# Designing a nanobody against a sigma factor 70 region 1.1 protein

The target is an RNA polymerase sigma factor 70 region 1.1 domain-containing protein from Chloroflexota.

Target sequence: MSEQPSAPHELASPLARLFHIARQQGYLTYDDILAVMPEPDQDLDQLDRLYAALLAAGIPYGDASAFDEGAK

Starting nanobody, numbered sequentially along its chain: QVQLVETGGGLVQAGGSLRLSCAASGNSVISIGMGWYRQAPGKQRELVAAIFIRGSTLYADSVQGRFTISRDNAKNAVYLQMNSLTPEDTAVYFCNAHDLSSGPHYTFGEYWGQGTQVTVSS

Here is the predicted structure of the unmutated complex.
């Protein structure tokens, strides 16, 4: 029986991809989330982890209009 | 449309306790996360505590162990129990919610209350 901890959810995961986007632009839009997670209510645990991690990192998220996406 | 209404603020002595409540009303939505932020005069709004649909929580370091967030998903409500209050906790406290509509045409929303004043005197 293996007691090794599982590797953290880092490279292939939707969370890792969303955090890469968020760190590059300094925020995350709802459209960014839907592009990576097209059916977000199919995995509420993943969505929970995303929102918790964004708040813990101080990364703002919301509608694109809140971040002046046209200037990006 | 979701409306958030905060209650429970007020004036309290240092060492005292307050319980904030916030209820959201609106259409049939999933409240992915609810929480409390605060803003003291001359400071930026800061996260105090958040609670998510599956029950995970986050707390600011400054309130860890003193404040407890809880939620009632059936009422779409969030509560903040604040114990061992100090004057540094004096601020306007804002309720915040993040909702997700039912599929297949998912929409997200972010909502803020108008705020409730908490004042802690020495």
């Amino acid at each position: 029986m293996s007691e090794q901890p599982s590797a953290p959810h880092e490279l292939a995961s939707p969370l890792a991809r969303l955090f890469h986007i968020a760190r590059q632009q300094g925020y995350l839009t709802y459209d960014d989330i839907l592009a990576v997670m097209p059916e977000p209510d199919q995995d509420l645990d993943q969505l929970d982890r995303l929102y918790a991690a964004l708040l813990a990192a101080g990364i703002p998220y919301g509608d694109a209009s809140a971040f002046d996406e046209g200037a990006k | 449309q979701v409306q958030l209404v905060e209650t429970g603020g007020g004036l309290v002595q240092a060492g005292g306790s307050l319980r904030l409540s916030c209820a959201a009303s609106g259409n049939s939505v999933i409240s992915i996360g609810m929480g409390w932020y605060r803003q003291a005069p001359g400071k930026q709004r800061e996260l105090v505590a958040a609670i998510f649909i599956r029950g995970s929580t986050l707390y600011a370091d400054s309130v860890q162990g003193r404040f407890t967030i809880s939620r009632d998903n059936a009422k779409n409500a969030v509560y903040l129990q604040m114990n061992s209050l100090t004057p540094e906790d004096t601020a306007v406290y804002f309720c915040n919610a993040h909702d997700l509509s039912s599929g297949p045409h998912y929409t997200f929303g972010e909502y803020w209350g108008q705020g409730t004043q908490v004042t802690v005197s020495s």

All structures and effects described here come from computation, and none has been measured by experiment.

## CDR2 and CDR3

Round 1 makes the mutation L100R in the binder's CDR3. The starting design has no reliable placement on the target, so L100 has no identifiable partners. Is L100R an improvement?

Prediction: No, it's a step backward. The placement remains uncertain, leaving no contacts to explain why.

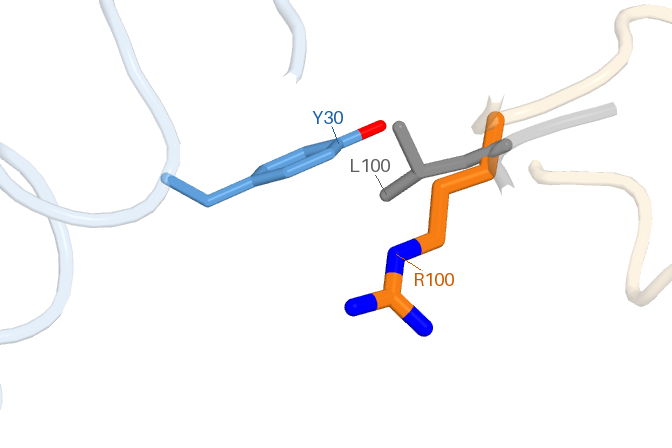
L100R near target Y30, with the old binder overlaid on the new pose; close-ups show old side chains in gray, new ones in orange and target residues in blue. Here and below, any dashes link polar atoms that lie close in one sampled model; some don't hold up in repeat predictions, and the text doesn't count them.

Round 2 pairs F52M in CDR2 with H98N in CDR3, again with no known contacts beforehand. Would they strengthen the binder's grip?

Prediction: Yes, binding strengthens, and this becomes the parent sequence. The binder now settles into a defined position. M52 rests against target D48, Y51 and A52, while N98 touches target Y51 and hydrogen-bonds to Y61. Flexible methionine and compact asparagine may fit better than the rings they replace, though neither can be credited alone.

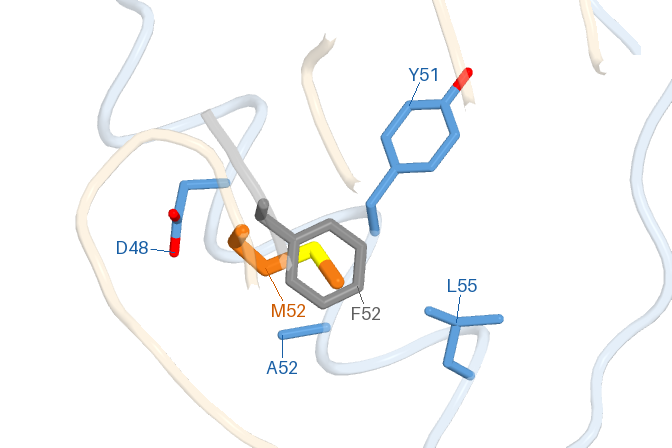
F52M beside target D48, Y51, A52 and L55.

Round 3 tries N98Y, replacing the asparagine that meets target Y51 and Y61. Is this variant going to bind worse?

Prediction: Yes, worse. Y98 keeps both partners and the hydrogen bond to Y61, so the contacts do not explain the decline.

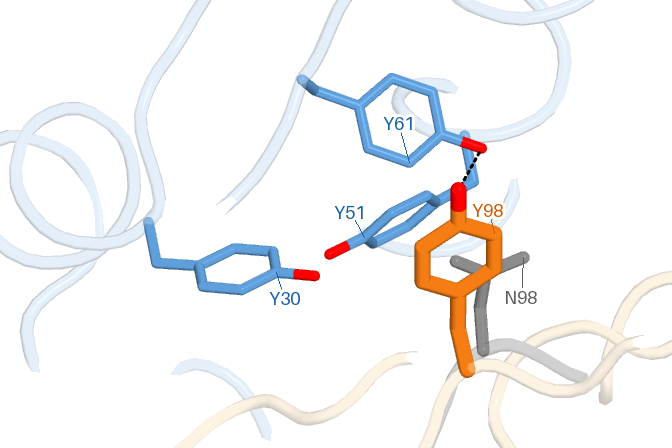
N98Y with target Y30, Y51 and Y61.

Round 4 makes Y106S in CDR3. The tyrosine lies along target E39, P40 and D41 and hydrogen-bonds to D41. Does Y106S sacrifice binding strength?

Prediction: Yes, a great deal, and the binding position becomes uncertain. Serine keeps a hydroxyl but probably lacks the reach and surface of the ring.

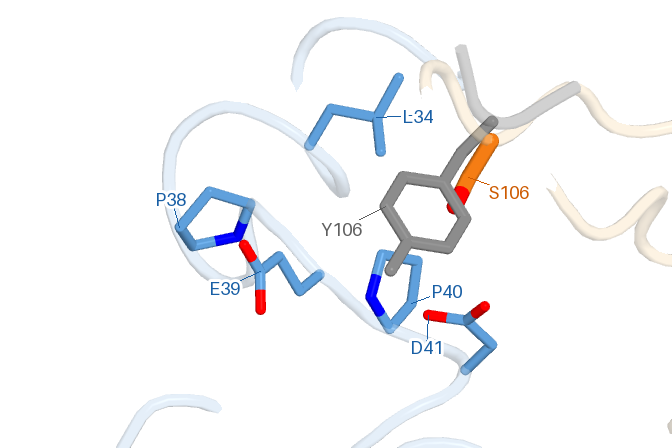
Y106S beside target L34 and P38 through D41.

Round 5 makes R54G in CDR2. The arginine touches target L44, D45 and D48, with a salt bridge to D45 and a backbone hydrogen bond to D48. How should R54G rank against the parent sequence?

Prediction: Below it, with no dependable placement. This acidic stretch of target helix probably favors a positive charge nearby.

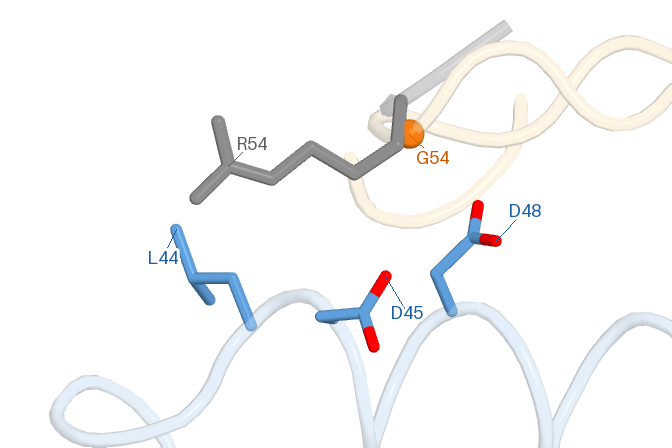
R54G facing target L44, D45 and D48.

Round 6 tries G109Y in CDR3, where glycine only grazes target Y30. Is it an improvement?

Prediction: No, it's on par, and the parent sequence stays. Y109 finds no lasting partner, and its binder neighbor F108 loses contact with target I33 and P40. The added ring seems to offer nothing useful.

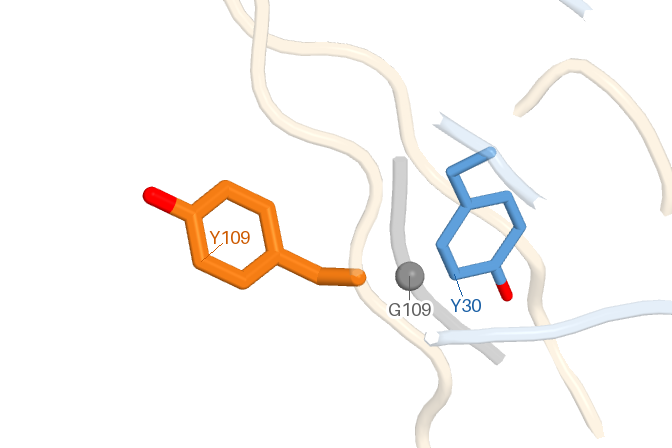
G109Y near target Y30.

Round 7 makes L100S. In the parent sequence, this leucine leans on target P40 and D41. Would serine strengthen the grip?

Prediction: No, it weakens the grip greatly, and the binder has no clear position. A small polar group is probably a poor substitute for leucine's nonpolar cover over the proline.

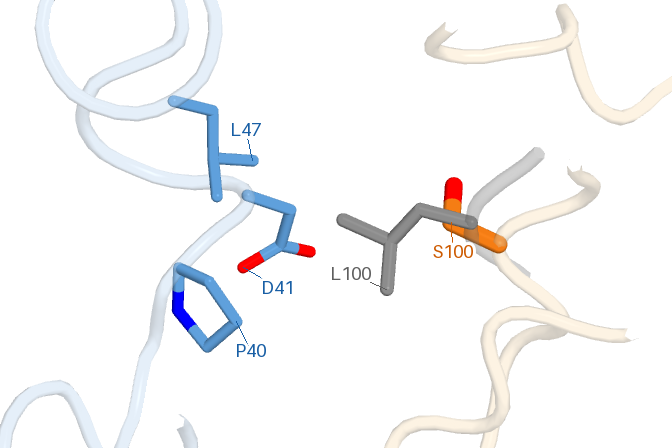
L100S with target P40, D41 and L47.

Round 8 tries Y106L, replacing the ring that spans target E39 to D41. Is this variant going to bind worse?

Prediction: Yes, far worse, with no trustworthy placement. Leucine fares as poorly as serine, suggesting that the site needs a flat aromatic surface more than hydrophobicity alone.

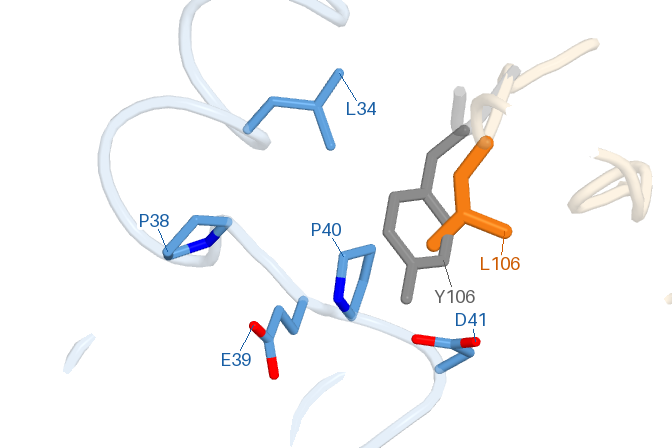
Y106L beside target L34 and P38 through D41.

Round 9 combines L100F, at the contact with target P40 and D41, and G109A, at the faint contact with target Y30. Does the pair sacrifice binding strength?

Prediction: Yes, strength is sacrificed, and the placement is in doubt. Since position 109 tolerates tyrosine, an ill-fitting F100 is the likelier cause, but neither mutation is tested alone.

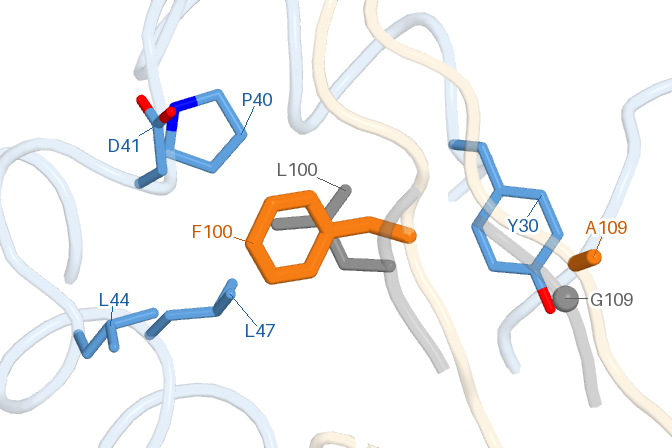
L100F and G109A with target Y30, P40, D41, L44 and L47.

Round 10 makes Y106F, removing the hydroxyl from the tyrosine that hydrogen-bonds to target D41. How should it rank against the parent sequence?

Prediction: Below it, though by less than serine or leucine. F106 still covers target E39, P40 and D41, and binder F108 gains contact with target L47, but the hydrogen bond is gone. The ring apparently holds the position, and the hydroxyl adds to the fit.

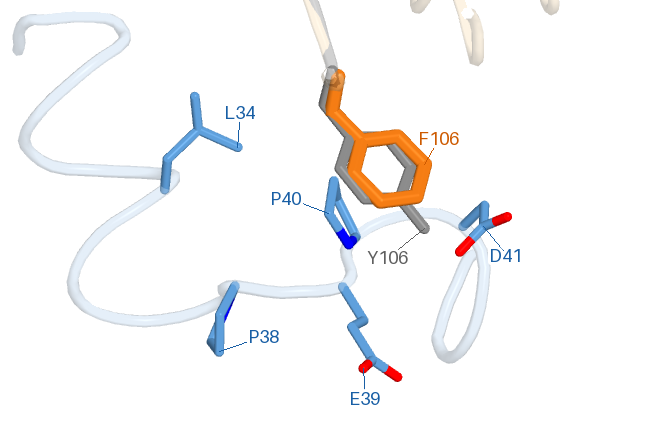
Y106F beside target L34 and P38 through D41.

## CDR1, CDR2 and the target helix from L44 to A56

Round 11 combines I53R and R54G. The backbone of I53 hydrogen-bonds to target D48, while R54 contacts L44, D45 and D48 and supplies the salt bridge to D45. Is the pair an improvement?

Prediction: No, it's on par, so the parent sequence stands. R53 touches target L44 and forms salt bridges with D45 and D48. G54 keeps the backbone bond to D48, although binder S56 loses its hydrogen bond there. Because R54G alone is harmful, the neighboring arginine appears to take over the job.

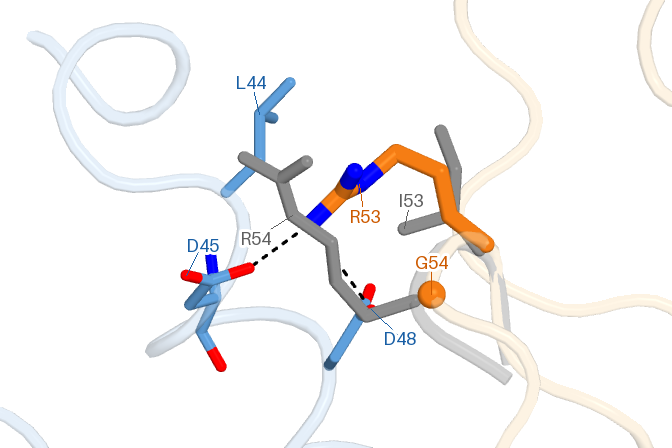
I53R and R54G facing target L44, D45 and D48.

Round 12 makes I32R in CDR1, where isoleucine nestles against target L47 and Y51. Would arginine strengthen the grip?

Prediction: No, the grip is much weaker and the binding position uncertain. Burying a long, charged side chain against this nonpolar patch is probably costly.

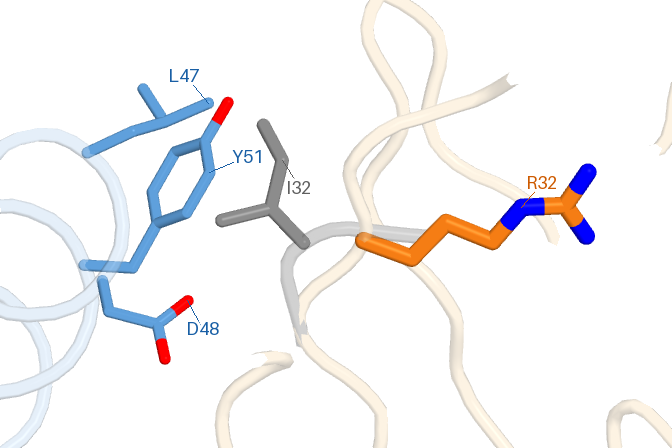
I32R with target L47, D48 and Y51.

Round 13 tries L58V in CDR2, where leucine touches target L55 and A56. Is this variant going to bind worse?

Prediction: No, far better, and it becomes the parent sequence. V58 keeps both partners and adds target A52. The shorter side chain may let the binder sit closer to the small alanines of this helix.

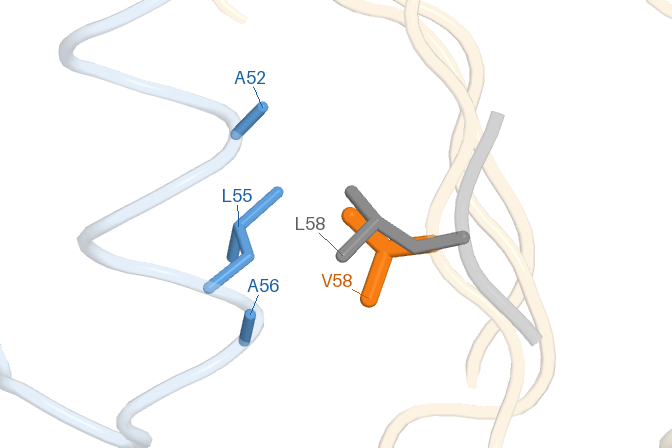
L58V against target A52, L55 and A56.

Round 14 makes I32L, swapping the isoleucine against target L47 and Y51 for its isomer. Does it sacrifice binding strength?

Prediction: Yes, by a large margin. L32 touches the same residues, but binder G55 loses its backbone hydrogen bond to target D48. Moving the side chain's branch may nudge CDR2, so shape seems to matter here as well as nonpolar character.

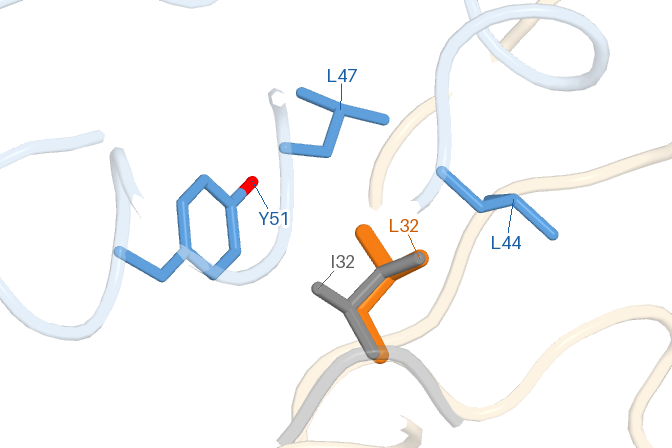
I32L with target L44, L47 and Y51.

Round 15 tries G33P at a CDR1 glycine with no persistent target contact. How should it rank against the parent sequence?

Prediction: Far below it. P33 reaches target Y51, and binder N98 gains a hydrogen bond to target Y30. However, binder G55 and S56 lose their hydrogen bonds to target D48, and R54 no longer lies against D45. The rigid proline probably shifts CDR2 away from these acids.

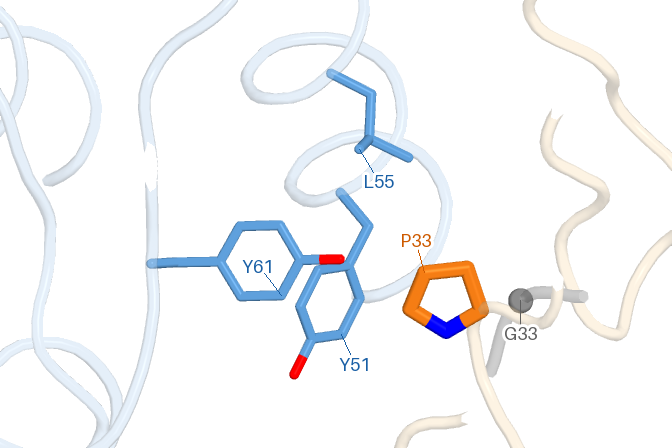
G33P with target Y51, L55 and Y61.

Round 16 combines G33P with I53R. G33 has no regular partner, and I53 now rests on target L44. Is the pair an improvement?

Prediction: No, it's a step backward, though a smaller one than G33P alone. P33 again meets target Y51. R53 keeps L44 and adds a salt bridge to D45 and a backbone hydrogen bond to D48, which may offset some of the damage. Binder I32 loses target L47, while R54 loses its packing against D48 and G55 its bond to it.

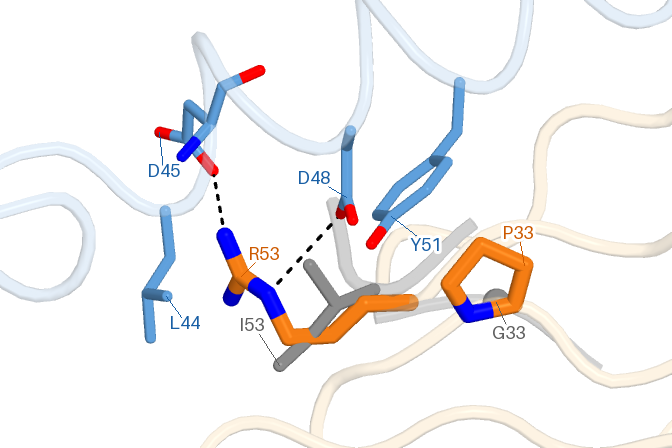
I53R and G33P with target L44, D45, D48 and Y51.

Round 17 makes V29G in CDR1, where valine has no sustained contact with the target. Would it strengthen the grip?

Prediction: Yes, binding strengthens, giving a new parent sequence. G29 has no steady partner either, but binder I30 now reaches target D41. Glycine may give the loop the freedom to bring its neighbor in.

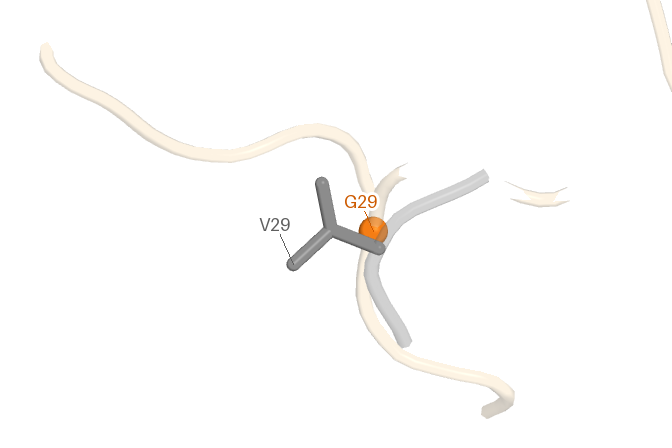
V29G, with no target residue close enough to be drawn.

Round 18 pairs R54K with L100T. R54 lies along target L44, D45 and D48 and forms the salt bridge to D45, while L100 covers target P40 and D41. Is this variant going to bind worse?

Prediction: Yes, worse. K54 still touches D45 and D48 and keeps the backbone bond, but loses L44 and the salt bridge. T100 holds no steady contact. Binder I30 also loses target D41 and L44, and I53 loses L44. Either mutation could be responsible.

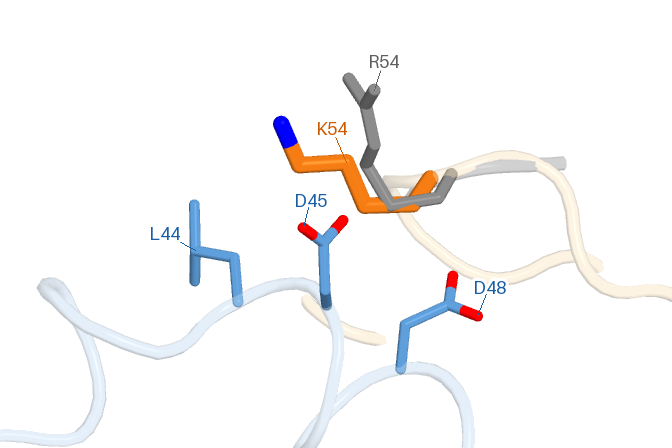
R54K facing target L44, D45 and D48.

## The whole interface

The best design comes from round 17 and carries V29G, F52M, L58V and H98N. It has a confidently modelled interface and is predicted to bind far better than the start.

Final sequence: QVQLVETGGGLVQAGGSLRLSCAASGNSGISIGMGWYRQAPGKQRELVAAIMIRGSTVYADSVQGRFTISRDNAKNAVYLQMNSLTPEDTAVYFCNANDLSSGPHYTFGEYWGQGTQVTVSS

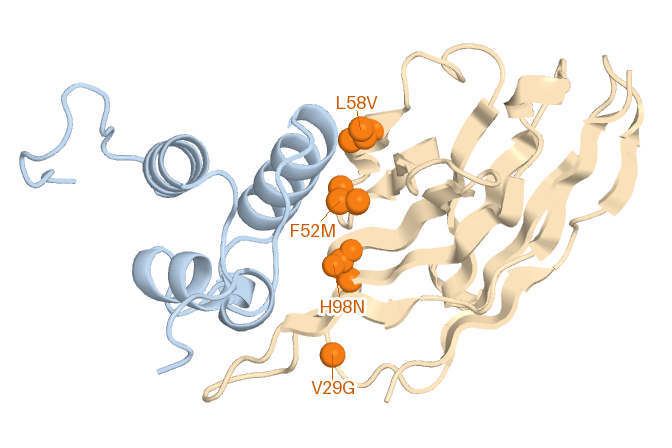
The final complex, with the target in pale blue, the binder in pale orange and side chains that differ from the start as orange spheres.

Along the target helix, the predictions favor closely fitted nonpolar side chains: binder I32 against target L47 and Y51, M52 against D48, Y51, A52 and L55, and the compact V58 against A52, L55 and A56. Binder I30 and I53 cover target L44. The acidic D45 and D48 favor an arginine at binder position 54, or alternatively 53, along with hydrogen bonds to D48 from the CDR2 backbone and S56.

Around target P40 and D41, the predictions favor leucine at binder position 100 and tyrosine, with both ring and hydroxyl, at 106. Binder F108 spans target Y30, I33, L34, P40 and Y51, while N98 and E110 hydrogen-bond to target Y61. Glycine suits binder positions 29 and 33.

The predictions disfavor charge or altered branching at binder position 32, proline at 33, tyrosine at 98, a small polar residue at 100, a nonaromatic residue at 106, and removal of the CDR2 arginine without a replacement.